# Mutating a nanobody against thioredoxin

Our target is thioredoxin from Bacillales: MQEYVELTELLTDIEGHPLSLLFIKTANCGVCDVTYVRTVELLKQYPQVKSMVASMEKMPNLSGEFLVFTAPAILLFMDGKEVFRQARFVSFDKLENVLKLTVDAT

We start from this nanobody, with each chain numbered sequentially: QVQLVETGGGLVQPGGSLRLSCTASGFTFSDSEMHWVRQAPGKGLEWLSSIDVDDGDISYADSVKGRFTISRDNAKNTLYLQMNSLQPDDTAVYFCARLHYSDDGLSEKYWGQGTQVTVSS

Computed backbone of the complex, before any changes:
């Protein structure tokens, strides 16, 4: 995944791709690390999706922009508009179902 | 039509208190994840607090822990933010926000228009 440290660049790239996924993490988060690896493996089947990662401590305004206060969090955007999220507990079955639907719609 | 209307902002001296209200309509309030967010002059959005659908899951940003208290009254469709020990750097427009999840986990955010809080002597 491409790492972002500037909110403006992140928002520009979300708007610039038909499908994008934002992975939100924090430092020293074992659950984030495990969830990140699983997300990367899943996204190998969906090369159409722009994959992005951002850290809450490196990008302070991330929390207010996306209403995210816990990590890990996964947000999916379609034509720049958020259509799916999971925070606290990530269901990879639900994530894959939404990925299939959004890829088929594009 | 989802509507969120914030009230209760105003001018307050340092160390003072305010209680913000957010009156909601057009959705099932008790089933909604609700948030408070602020935007200081010339800055981005800062998340402050959330309350989940079960009223048991409340979270605060470190910057406001111990000073701010989120609550809701489902009978009145109203979200509250009690703000104590206010300082000049709490000066901002305060927004309530609703995060809605559909079946299958699709999501949508809704925002109020905001209420100004000014902390100055």
């Amino acid at each position: 995944m491409q790492e972002y440290v500037e909110l403006t660049e992140l928002l520009t790239d979300i708007e610039g791709h038909p499908l994008s996924l934002l992975f939100i993490k924090t430092a020293n988060c074992g659950v984030c690390d495990v969830t990140y690896v699983r997300t990367v493996e899943l996204l190998k089947q969906y090369p159409q999706v722009k994959s992005m990662v951002a850290s809450m401590e490196k990008m302070p305004n991330l929390s207010g922009e996306f209403l995210v206060f816990t990590a890990p969090a996964i947000l999916l955007f379609m034509d720049g508009k958020e259509v799916f999220r999971q925070a606290r507990f990530v269901s990879f079955d639900k994530l894959e179902n939404v990925l299939k639907l959004t890829v088929d719609a594009t | 039509q989802v509507q969120l209307v914030e009230t209760g902002g105003g001018l307050v001296q340092p160390g003072g208190s305010l209680r913000l209200s957010c009156t909601a309509s057009g959705f099932t309030f008790s089933d909604s994840e609700m948030h408070w967010v602020r935007q200081a002059p010339g800055k981005g959005l800062e998340w402050l607090s959330s309350i989940d659908v079960d009223d048991g899951d409340i979270s605060y940003a470190d910057s406001v822990k111990g000073r701010f208290t989120i609550s809701r009254d489902n009978a009145k469709n109203t979200l509250y933010l009690q703000m104590n020990s206010l300082q000049p750097d709490d000066t901002a427009v305060y927004f309530c926000a609703r995060l809605h999840y559909s079946d299958d986990g699709l999501s949508e955010k809704y925002w109020g228009q905001g209420t100004q809080v000014t902390v100055s002597s």

Every structure and outcome here is a computed prediction, not a laboratory measurement.

## D52E

For D52E, in CDR2, the predicted call is no difference. The binder's D52 forms a salt bridge with target R88. Glutamate keeps the charge and adds a methylene, yet only grazes target R88 and F69. Losing the bridge costs so little that it is probably not essential. We keep the starting design.

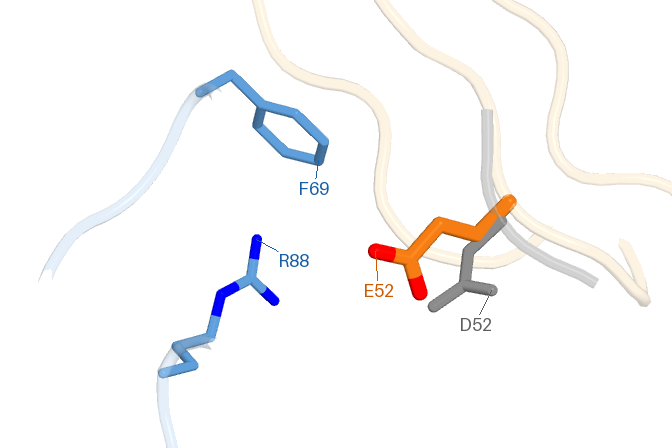
D52E beside target F69 and R88, with the old side chain gray, the new one orange and target residues blue. Here and below, any dashes link polar atoms that lie close in one sampled model; only those that persist from model to model count as bonds in the text.

## L99G

L99G, in CDR3, is a probable impairment on this target, and a large one. Leucine rests against target R85, whereas the glycine variant finds no reliable binding pose. Arginine has a hydrocarbon stem that suits a nonpolar neighbour, and removing our side chain plausibly takes that packing away while loosening the loop.

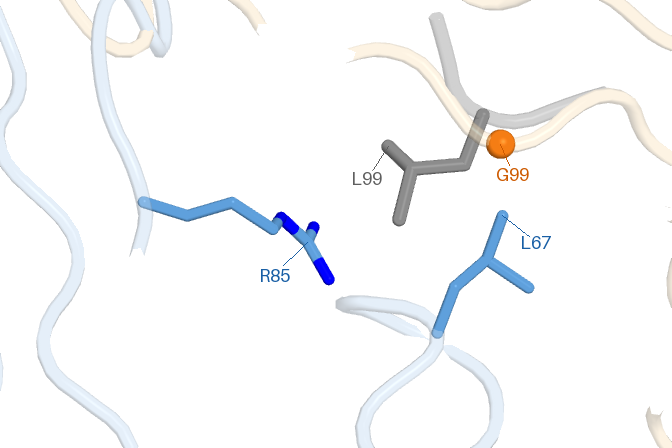
L99G laid onto the earlier pose, with target L67 and R85.

## G105Y

The expected effect of G105Y on affinity is severely detrimental. This CDR3 glycine skims target strand residues V83, F84 and R85; with tyrosine, the binder's placement becomes uncertain. The ring may not fit, or the loop may need glycine's backbone freedom.

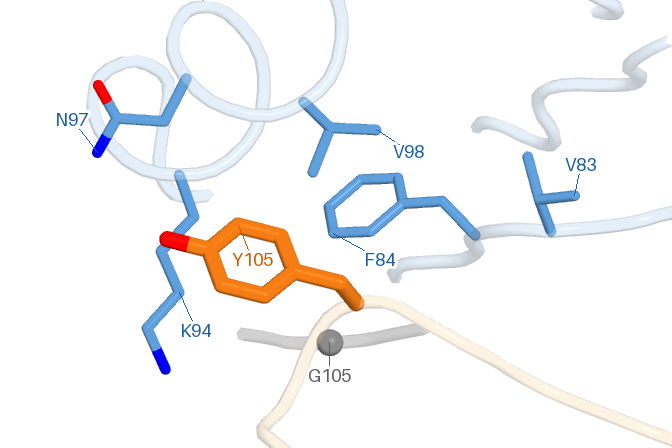
G105Y with target V83, F84, K94, N97 and V98.

## E33I

Honestly, the E33I mutant looks like a big step backward in the prediction. E33, in CDR1, only brushes target F69 and R88, yet isoleucine leaves no dependable pose. Negative charge near R88 might matter, but such faint contacts do not explain the loss.

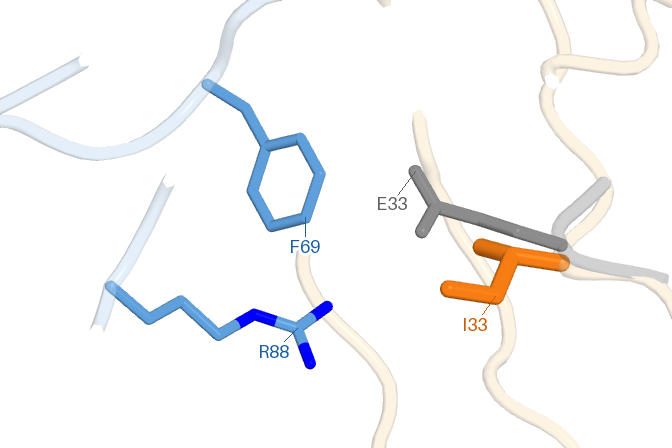
E33I laid onto the earlier pose, with target F69 and R88.

## A97Y

Next is A97Y, and predicted affinity worsens sharply. At the base of CDR3, the small alanine sits against target L67, as do the binder's H35, K109 and W111. The tyrosine variant has no convincing docked arrangement, probably because its ring overfills this crowded spot. The starting design still stands.

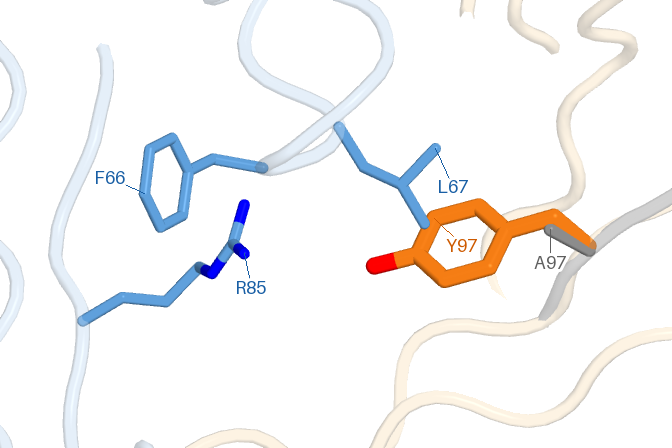
A97Y laid onto the earlier pose, with target F66, L67 and R85.

## L106F

For L106F, in CDR3, the predicted call is better. Both side chains lie against target V83, on a strand, and V98, on a helix. The broader ring may cover this nonpolar patch more fully. The binder's E108 also gains a salt bridge with target K81, which could contribute. This variant becomes the best design so far.

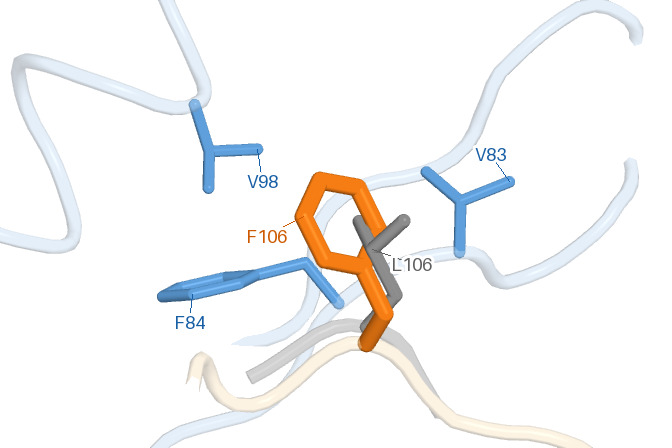
L106F with target V83, F84 and V98.

## T28S

T28S on top of that is probably a wash for modelled binding. Neither threonine nor serine at this CDR1 position keeps in contact with the target, so the lost methyl group seems unimportant. Elsewhere, binder E108 picks up packing against target K81 without evident benefit. We retain T28.

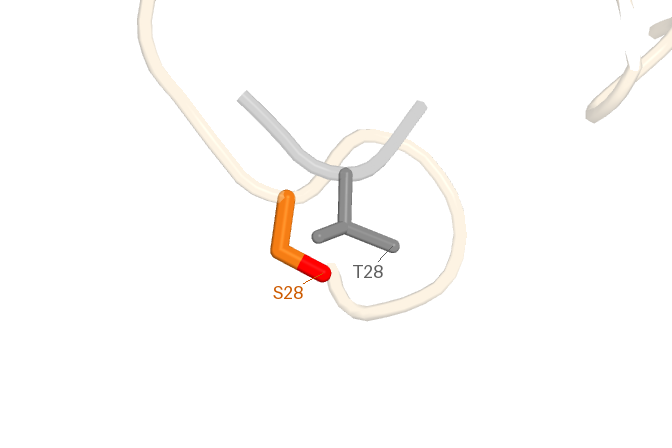
T28S, with no target residue close enough to draw.

## L99G with F106 in place

The expected effect of L99G in this background is strongly detrimental. Again the leucine's contact with target R85 gives way to an uncertain pose, so F106 apparently cannot make up for the missing side chain.

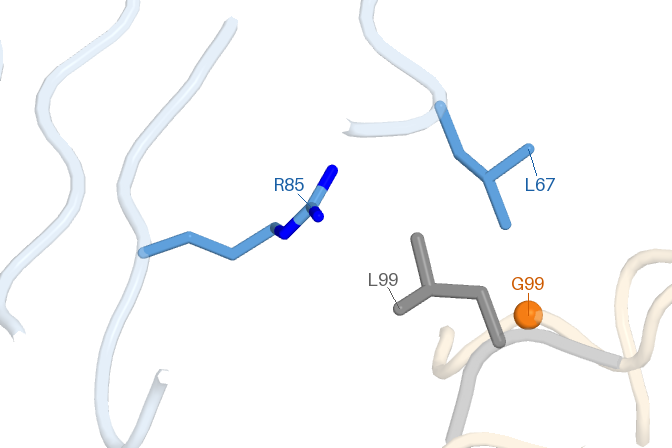
L99G superimposed on the earlier pose, beside target L67 and R85.

## Y101I

Honestly, the Y101I mutant looks like a large improvement in predicted binding. Y101, in CDR3, touches target R85 in the starting design but has no lasting contact in the best design so far. Isoleucine restores packing against R85, although binder F106 lets go of target V83. A compact, branched side chain may fit along the arginine more easily than a long aromatic one. We carry Y101I/L106F forward.

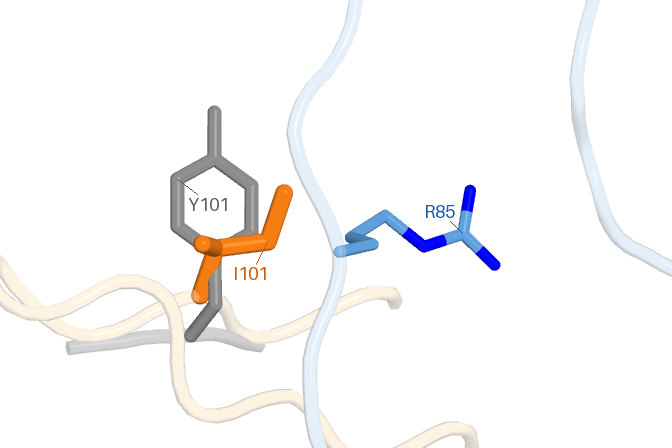
Y101I beside target R85.

## D52E with I101 and F106 in place

We return to D52E, and predicted affinity is maintained. By now the binder's D52 has no persistent target contact, and glutamate makes none either. That supports the idea that the original bridge to target R88 is dispensable. D52 stays.

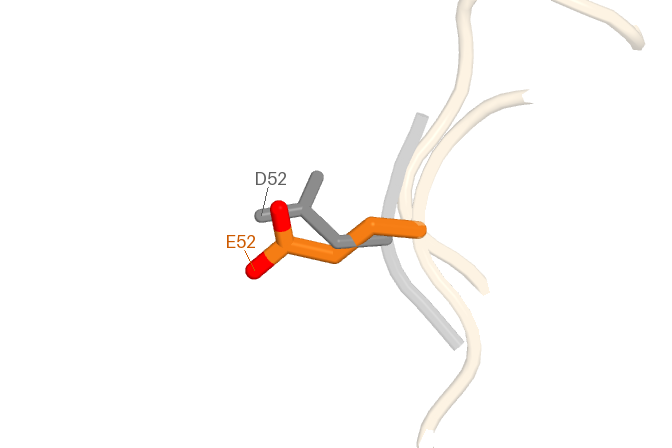
D52E, with no target residue near enough to show.

## F106N

For F106N, the predicted call is far worse. The binder's phenylalanine leans on target V98, while asparagine loses that contact and merely grazes target V83 and F84. A small polar amide is probably a poor match for this greasy surface.

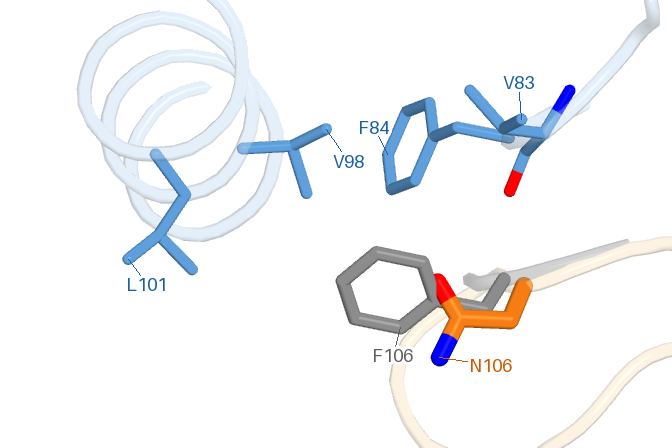
F106N with target V83, F84, V98 and L101.

## L99E

L99E is a probable impairment to modelled binding. Instead of resting against target R85, residue 99 now packs against target F69 and hydrogen-bonds to T70 and to the backbone of both residues. You might expect a salt bridge to R85, but the binder adopts a different pose. The new hydrogen bonds apparently do not make up for the original fit.

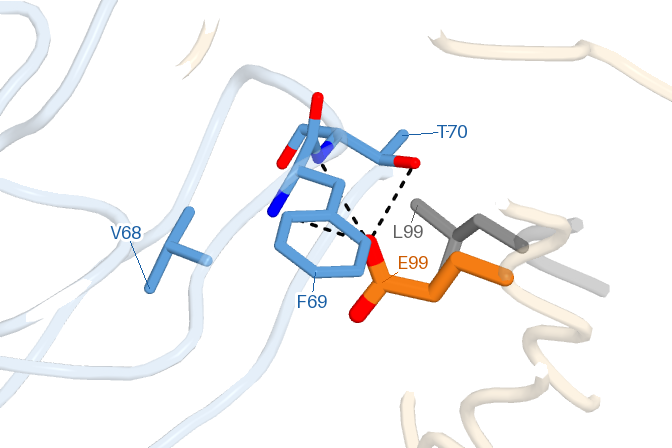
L99E with target V68, F69 and T70, the old binder laid onto the new pose.

## S30R

From S30R, no effect on affinity is expected. Neither serine nor the much longer, positively charged arginine engages the target steadily from this part of CDR1. We keep S30.

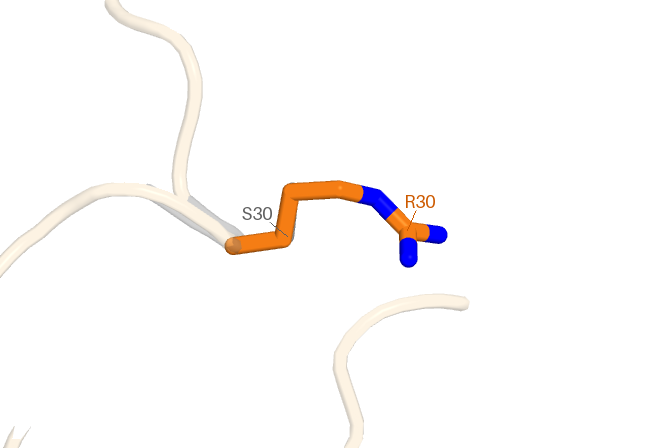
S30R, with no target residue within drawing range.

## F106I

The F106I mutant looks like a step backward in the prediction. Isoleucine is nonpolar, but it trades the ring's packing against target V98 for glancing contacts with V83, F84 and V98. Since leucine also trails phenylalanine here, reach and shape seem to matter alongside hydrophobicity.

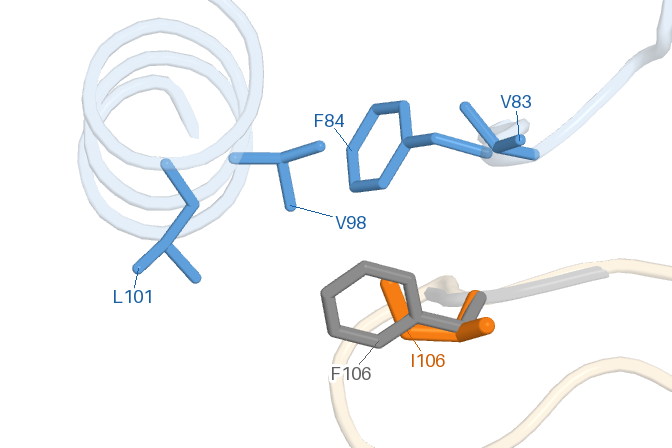
F106I with target V83, F84, V98 and L101.

## L99Q

Now L99Q, and predicted affinity falls steeply. Glutamine keeps leucine's packing against target R85 and even adds a hydrogen bond to it. But the binder's S50 and S59 lose contact with target F69, and its A97 loses target L67. The local gain seems to come at the price of seating the rest of the interface.

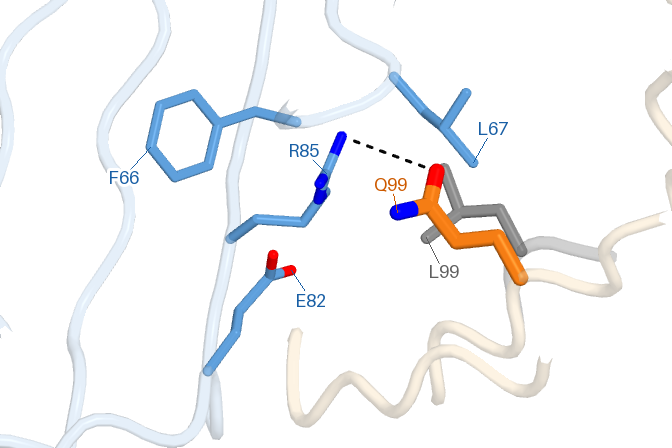
L99Q with target F66, L67, E82 and R85.

## S107L

For S107L, in CDR3, the predicted call is far worse. Serine fits closely along the target strand: it hydrogen-bonds to E82 and the backbone of F84, pairs backbone to backbone with V83, and rests against F84. Leucine, lacking a hydroxyl, packs against target E82 and R85, and the backbone pairing moves to E82.

The neighbours shift too. Binder L99 and I101 both lose target R85, and binder A97 loses target L67. Binder L99 now reaches L67, and F106 reaches target K81 and V83, but this apparently cannot compensate for a loop pulled out of register.

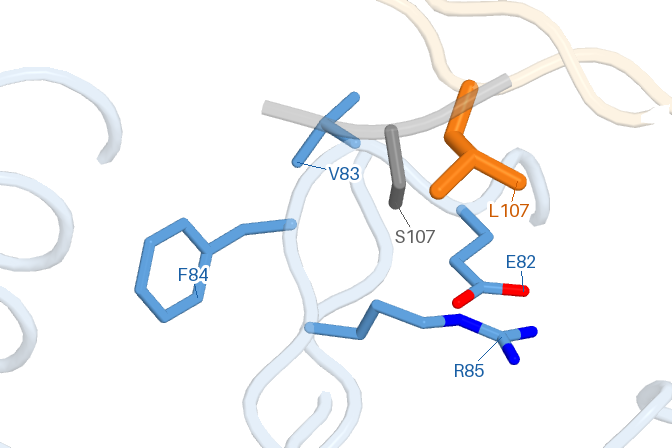
S107L with target E82, V83, F84 and R85.

## L99V

L99V is a probable wash for modelled binding. Valine preserves the packing against target R85 and adds target L67, while binder E108 loses its salt bridge with target K81. A smaller aliphatic residue thus seems acceptable where glycine and the polar replacements are not. With no net gain, L99 stays.

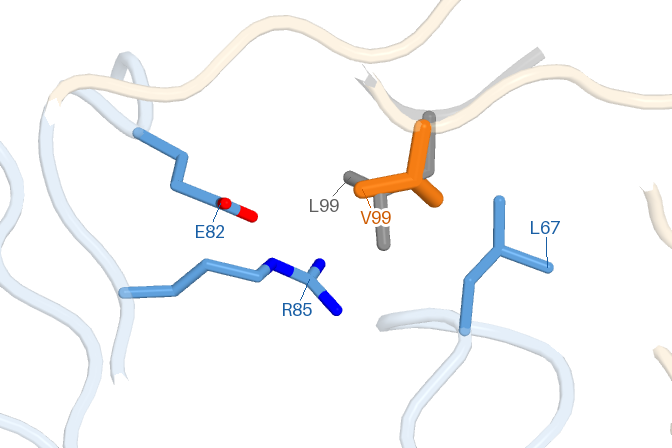
L99V with target L67, E82 and R85.

## S107M

The expected effect of S107M on affinity is severely detrimental. Methionine keeps the backbone pairing with target V83 and lies against E82, F84 and R85. However, serine's hydrogen bonds to target E82 and F84 disappear, as does the bridge from binder E108 to target K81. Together with S107L, this suggests that nonpolar bulk cannot replace a small hydroxyl-bearing residue here.

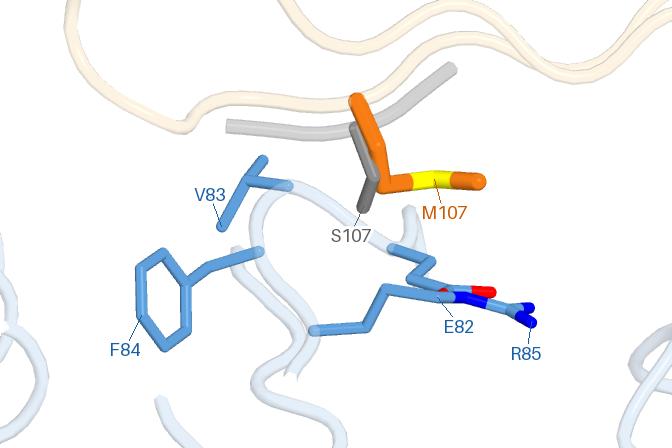
S107M with target E82, V83, F84 and R85.

## Y101I/L106F and what the target wants

The best design overall is Y101I/L106F: QVQLVETGGGLVQPGGSLRLSCTASGFTFSDSEMHWVRQAPGKGLEWLSSIDVDDGDISYADSVKGRFTISRDNAKNTLYLQMNSLQPDDTAVYFCARLHISDDGFSEKYWGQGTQVTVSS

It is predicted to bind far better than the starting nanobody, with moderate confidence in the modelled interface.

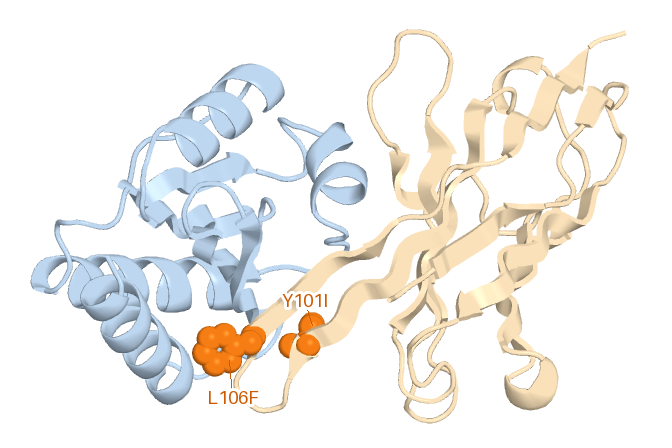
The whole complex, with the target pale blue, the binder pale orange and the Y101I/L106F side chains as orange spheres.

The predictions favor a CDR3 that lies closely along the target strand from K81 to R85. They prefer aliphatic side chains against target R85, with leucine or valine at binder position 99 and isoleucine at 101, and a phenylalanine at 106 reaching target V98. They also favor keeping binder G105, whose backbone pairs with target R85 in the final design, and S107, which hydrogen-bonds along the strand. Binder E108 and K109 add salt bridges to target K81 and E82, though neither is tested directly.

Beside that strand, the target's L67 and F69 offer a nonpolar loop. The binder's H35, A97, K109 and W111 surround L67, while its H35, W47, S50 and S59 meet F69. Of these, only A97 is mutated here, and the small residue is strongly preferred to tyrosine.

The mutations tried at binder positions 28, 30 and 52 make little predicted difference. What the predictions disfavor is bulk at 97, 105 or 107, glycine or polar residues at 99, smaller side chains at 106, and isoleucine in place of E33.